User: The target is the bacterial crossover junction endodeoxyribonuclease RuvC: MKIIGIDPGFGRMGYAIVEKTGQKEKLIEADCIQTKTGQKHEARLLQLGQSLETIIKKHKPQALAVEKLYFAKNQKTALAVAEARGVVLYLAGFYQLEVLEFSPLEIKMGLTGYGRADKNQIKKMLRLILKNNDLPKLDDATDAIAIALIGLSRAYPHLS

The starting design is an 88-residue minibinder: MSEKERVLMRMRVYTRLREEFPEAEEIYADDIIKAIGPKSLEELDEKIEKVIRLLKEKIEKTGKSEGYILIKYGNKPDAFLDFLYEKD

Folding the sequences together gives this model.
């Protein structure tokens, strides 16, 4: 069972590919897709979509886990993130991926049992699950790993 | 039970119950796991589906919400089982 986790963003979108075979969870890849502020808005969305499509075609996950949108103070930023998320959902539909959505609370509570968990508490649980895997340095990629693992726990075994 | 297995069980229970009962204010996944005592992830899945079925039956019979039941009994392992298996 292989799943892609997405931490949605316009300027930087975290992703993670995790796989479960039998009793073993494995981090296959985690990184960020970045777009440059100097490009036209539609060109940035295209770049993001093309990059994500390449990742989906390379890894061929069965499901996509994505964080639910949360209220943002900056309306312009929230709209851009929603547009980026729309590109993600379009690709999930195109490649017939099962879509799983989680709030930040669900991710924190599922991983740690504590709704106000900080990043170190989350990272501790990620290291525990993945064992000998090094976590990426970028927080967006690490957040995508957390989203992917919660998705994997929900999707497996009923997708197999 | 290893620490890894406990975390995996917590994730599975919490997300499954949250999916089924989206309006529940609190889900005490660790306490529910303690109450039902699963020996494996496969046994956990079977027991959690039974818990969900019994909760739905109790909601229908008592008229109380899932949020009320999960808050009142969900952090009390012994009382949780007694409530679920109690005959009217």
């Amino acid at each position: 069972m292989k799943i892609i986790g997405i931490d949605p963003g316009f300027g930087r979108m975290g992703y993670a590919i995790v796989e479960k075979t039998g009793q073993k969870e494995k981090l296959i890849e985690a990184d960020c897709i970045q777009t440059k502020t100097g490009q036209k808005h539609e060109a940035r969305l295209l770049q993001l979509g093309q990059s994500l499509e390449t990742i989906i075609k390379k890894h061929k996950p069965q499901a996509l886990a994505v964080e639910k949108l949360y209220f943002a103070k900056n309306q312009k930023t929230a709209l851009a993130v929603a547009e980026a998320r729309g590109v993600v959902l379009y690709l999930a539909g195109f490649y017939q991926l099962e879509v799983l959505e989680f709030s930040p609370l669900e991710i924190k509570m599922g991983l740690t049992g504590y709704g106000r968990a900080d990043k170190n508490q989350i990272k501790k649980m990620l290291r525990l699950i993945l064992k000998n895997n090094d976590l990426p340095k970028l927080d967006d990629a690490t957040d995508a790993i957390a989203i992917a693992l919660i998705g994997l726990s929900r999707a497996y075994p009923h997708l197999s | 039970m290893s620490e890894k297995e406990r975390v995996l069980m917590r994730m599975r229970v919490y997300t499954r119950l949250r999916e089924e009962f989206p309006e529940a204010e609190e889900i005490y996944a660790d306490d529910i796991i303690k109450a039902i005592g699963p020996k494996s992830l496969e046994e956990l899945d079977e027991k959690i589906e039974k818990v969900i079925r019994l909760l739905k039956e109790k909601i229908e019979k008592t008229g109380k919400s899932e949020g009320y039941i999960l808050i009142k009994y969900g952090n009390k392992p012994d009382a949780f089982l007694d409530f679920l298996y109690e005959k009217d």

Where does it sit?

Reply: Its first helix lies along a largely helical patch of RuvC that includes Met109, Leu111, Leu128, Ile129 and Ile150, bordered by the charged Glu25, Glu106 and Arg154. All structures and effects on binding here are computed by a structure prediction model, not measured. Each step is compared with the parent, the best design so far.

User: The binder's Val7 rests against the target's Met125 and Ile129. What does V7A do?

Reply: Predicted affinity is about the same, so the parent stays. Alanine still reaches Ile129, which suggests that the extra bulk of valine adds little.

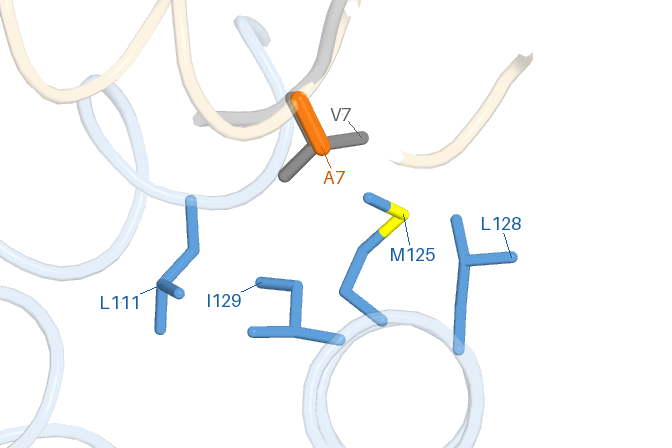
V7A near the target's Leu111, Met125, Leu128 and Ile129, with the old side chain gray, the new one orange and target residues blue. Each close-up shows one of several predicted models, with close polar atoms joined by dashes; the text goes by what most predictions agree on, which may be fewer bonds.

User: What about K4R/E19G? Lys4 forms a salt bridge with the target's Glu25, touches Leu128 and Ile129, and hydrogen-bonds to the Ile129 backbone. Glu19 pairs with the target's Arg154.

Reply: The pair is predicted to boost binding and is carried forward. Arg4 keeps the lysine's contacts and adds packing on Lys131, despite their like charges, while Gly19 only grazes Arg154. The binder's Arg12 also picks up the target's Gln23 and Glu25. Arginine's reach may help, but neither mutation can be credited alone.

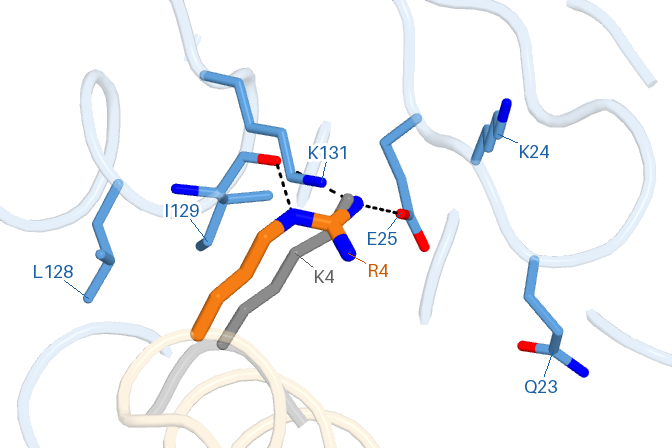
K4R with the target's Glu25, Leu128, Ile129 and Lys131.

User: Thr15 sits against the target's Ile150, Ser153 and Arg154, hydrogen-bonding to the latter two. How does T15H fare?

Reply: Predicted affinity decreases sharply, and the mutation is dropped. The model cannot place the binder with confidence. An imidazole ring is probably too bulky for a spot that suits threonine.

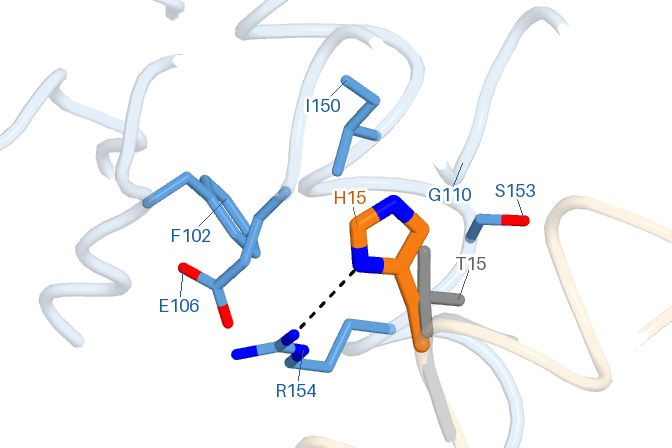
T15H with the target's Ile150, Ser153 and Arg154.

User: And E3Q, where the glutamate leans on the target's Leu128?

Reply: It is expected to make little difference and is not kept. Glutamine leans on Leu128 too, so that contact likely depends on the side chain's carbons more than its charge.

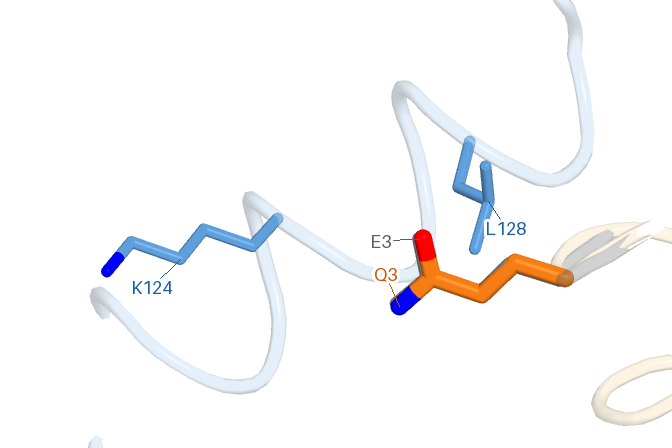
E3Q with the target's Lys124 and Leu128.

User: Met11 nestles among the target's Gly110, Ile129, Ile150 and Ser153. What happens with M11H?

Reply: This is expected to hurt badly, so methionine stays. No reliable bound arrangement emerges. Histidine's short, polar side chain may be a poor match for this largely nonpolar hollow.

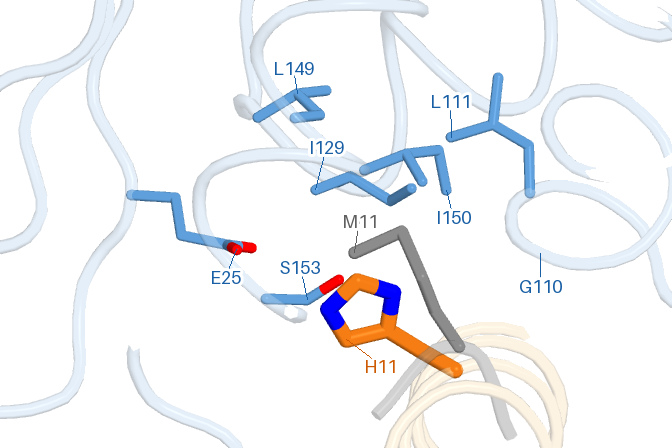
M11H with the target's Gly110, Ile129, Ile150 and Ser153.

User: In the binder's third helix, Asp45 hydrogen-bonds to the target's Gln23 and touches Tyr156. What does D45S do?

Reply: It is predicted to diminish binding and is set aside. Serine makes no lasting target contact, and the binder's Arg12 loses Gln23 and Glu25. Aspartate may hold this edge of the interface together.

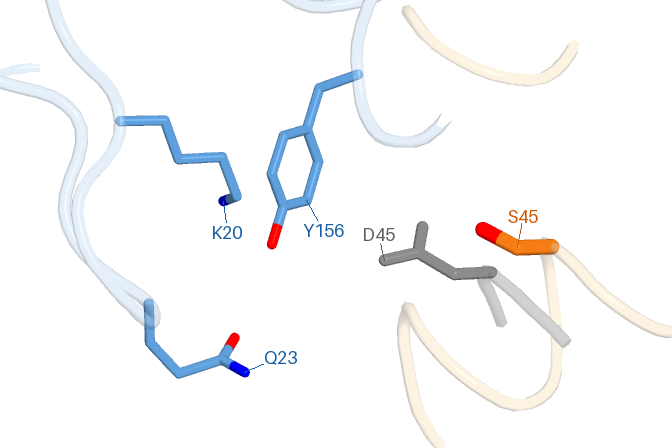
D45S with the target's Lys20, Gln23 and Tyr156.

User: R12E reverses a charge. Arg12 bonds with the target's Gln23 and Glu25, lies near Lys20, and hydrogen-bonds to Ser153 through the backbone. What follows?

Reply: Predicted affinity hardly moves, and the parent stands. Glu12 keeps the Ser153 bond and touches Pro157, while the binder's Glu3 gains a salt bridge to the target's Lys124. That gain and relief from repulsion by Lys20 may offset the lost bonds.

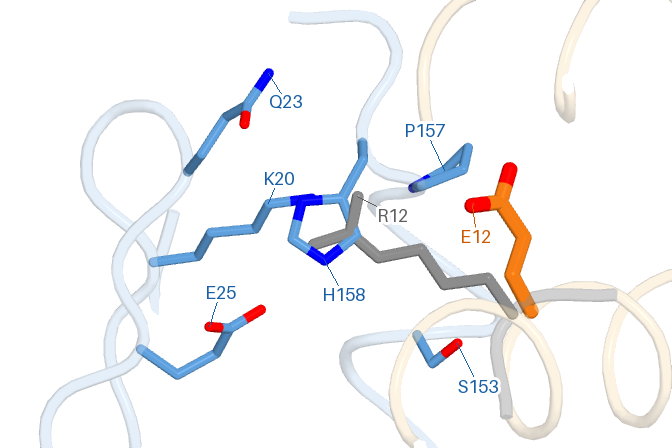
R12E with the target's Lys20, Gln23, Glu25 and Pro157.

User: What about V7A on the current parent, where valine touches the target's Met125, Leu128 and Ile129?

Reply: Again, binding is predicted to be essentially unchanged, and valine stays. Alanine only brushes Met125 and Leu128, so close packing here seems dispensable.

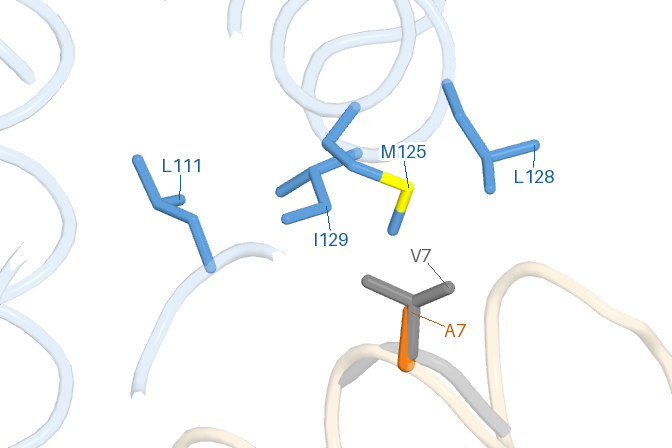
V7A with the target's Met125, Leu128 and Ile129.

User: Arg4 pairs with the target's Glu25, lies against Leu128, Ile129 and Lys131, and bonds to the Ile129 backbone. How does R4E do?

Reply: It is predicted to diminish binding severely and is discarded. The binder has no dependable placement. Glutamate cannot donate a hydrogen bond to a backbone carbonyl, and Glu25 probably repels it.

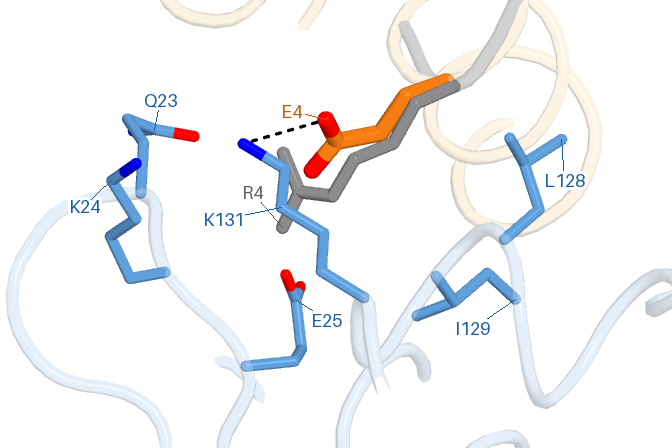
R4E with the target's Glu25, Leu128, Ile129 and Lys131.

User: And R4N, which replaces the same arginine with a neutral residue?

Reply: Predicted affinity decreases steeply here too, so arginine remains. The placement is again uncertain. Since asparagine is uncharged, repulsion cannot be the whole explanation. The position likely needs the length or positive charge that lysine and arginine share, or both.

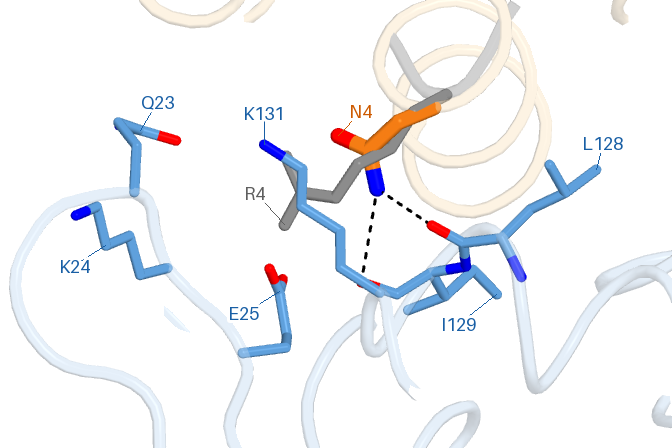
R4N with the target's Glu25, Leu128, Ile129 and Lys131.

User: Back at Met11, among the target's Gly110, Ile129, Ile150 and Ser153, what does M11Y do?

Reply: It is expected to help and becomes the parent. The binder shifts, and Tyr11 contacts Glu25, Leu111, Ile129 and Leu149, hydrogen-bonding to the Leu149 backbone. Tyrosine offers more nonpolar surface and reach than histidine, plus a hydroxyl that methionine lacks, which may explain their order. The binder's Arg4 gives up Glu25 and gains a bond to the Leu128 backbone, so its salt bridge appears optional.

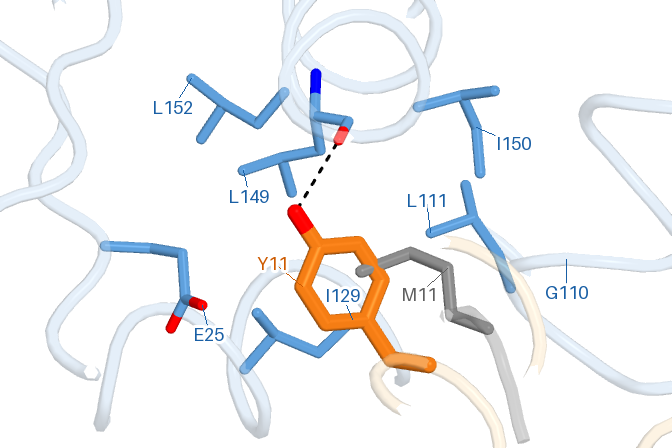
M11Y with the target's Glu25, Leu111, Ile129 and Leu149.

User: Glu49, in the third helix, has no persistent contact with the target. Does E49Q matter?

Reply: Predicted affinity increases, and the mutation is kept. Gln49 has no persistent contact at this step either, so direct contacts do not explain the gain. The binder's Arg12 does regain its salt bridge to the target's Glu25, hinting at an indirect effect.

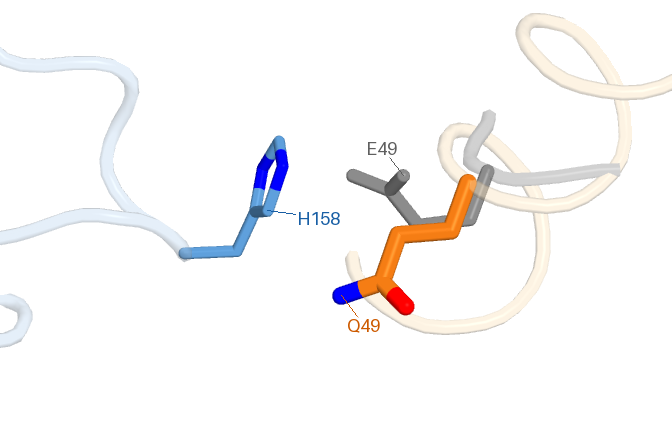
E49Q with the target's His158.

User: Tyr14 covers the target's Glu106, Met109, Gly110 and Ile150, and hydrogen-bonds to the Glu106 backbone. What about Y14H?

Reply: That is expected to hurt, so tyrosine stays. Histidine retains only the Gly110 contact. Its smaller ring probably cannot span the patch or reach the backbone.

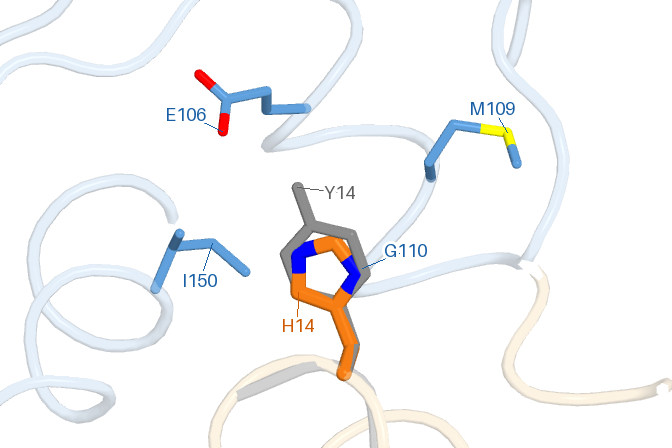
Y14H with the target's Glu106, Met109, Gly110 and Ile150.

User: Glu26 sits in a binder loop, with no stable hold on the target. How does E26Y fare?

Reply: It is predicted to boost binding and joins the parent. Tyr26 settles against the target's Leu105 and Met109, and the binder's Tyr28 now touches Met109 too. The ring likely covers nonpolar surface that glutamate is ill suited to.

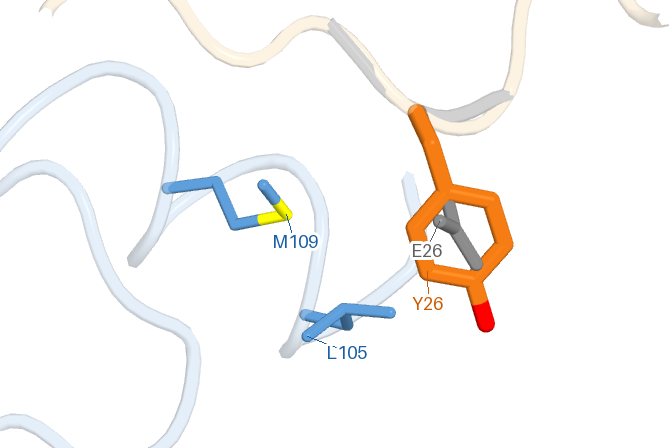
E26Y with the target's Leu105 and Met109.

User: Neither Arg6 in the first helix nor Gly67 in the fourth engages the target consistently. What does R6K/G67A do?

Reply: The pair leaves predicted affinity about level and is not adopted. Neither new residue engages the target, which fits the lack of change.

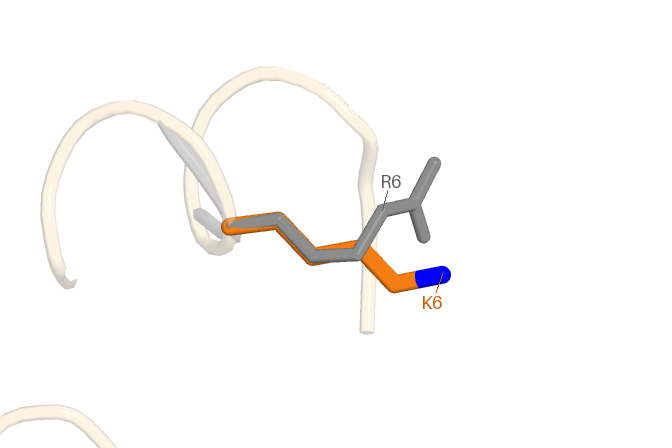
R6K, with no target residue close enough to be drawn.

User: Which design is best overall?

Reply: The one carrying K4R/M11Y/E19G/E26Y/E49Q. Its predicted affinity is far above the start's, and its interface is modelled with confidence. Its sequence is: MSERERVLMRYRVYTRLRGEFPEAEYIYADDIIKAIGPKSLEELDEKIQKVIRLLKEKIEKTGKSEGYILIKYGNKPDAFLDFLYEKD

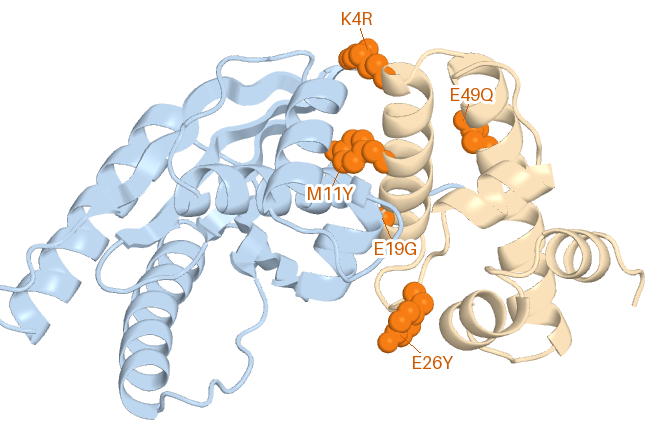
The whole final complex, with the target pale blue, the binder pale orange and side chains that differ from the start as orange spheres.

User: So what does this target want from a binder?

Reply: The predictions favor a helix anchored by binder positions 4, 11, 14 and 15. Position 4 suits a long, positive side chain that bonds to the target's backbone at Leu128 and Ile129. Tyrosine is favored at 11, reaching the target's Leu149, and at 14, spanning Glu106 to Ile150. Position 15 suits a compact threonine against the target's Ile150 and Ser153.

Around that core, the predictions favor tyrosine at binder position 26 over the target's Leu105 and Met109, aspartate at 45, and glutamine at 49, which touches the target's Leu159 in the final model. Positions 3, 7 and 12 tolerate the substitutions tried. The predictions argue against histidine at 11, 14 or 15, glutamate or asparagine at 4, and serine at 45.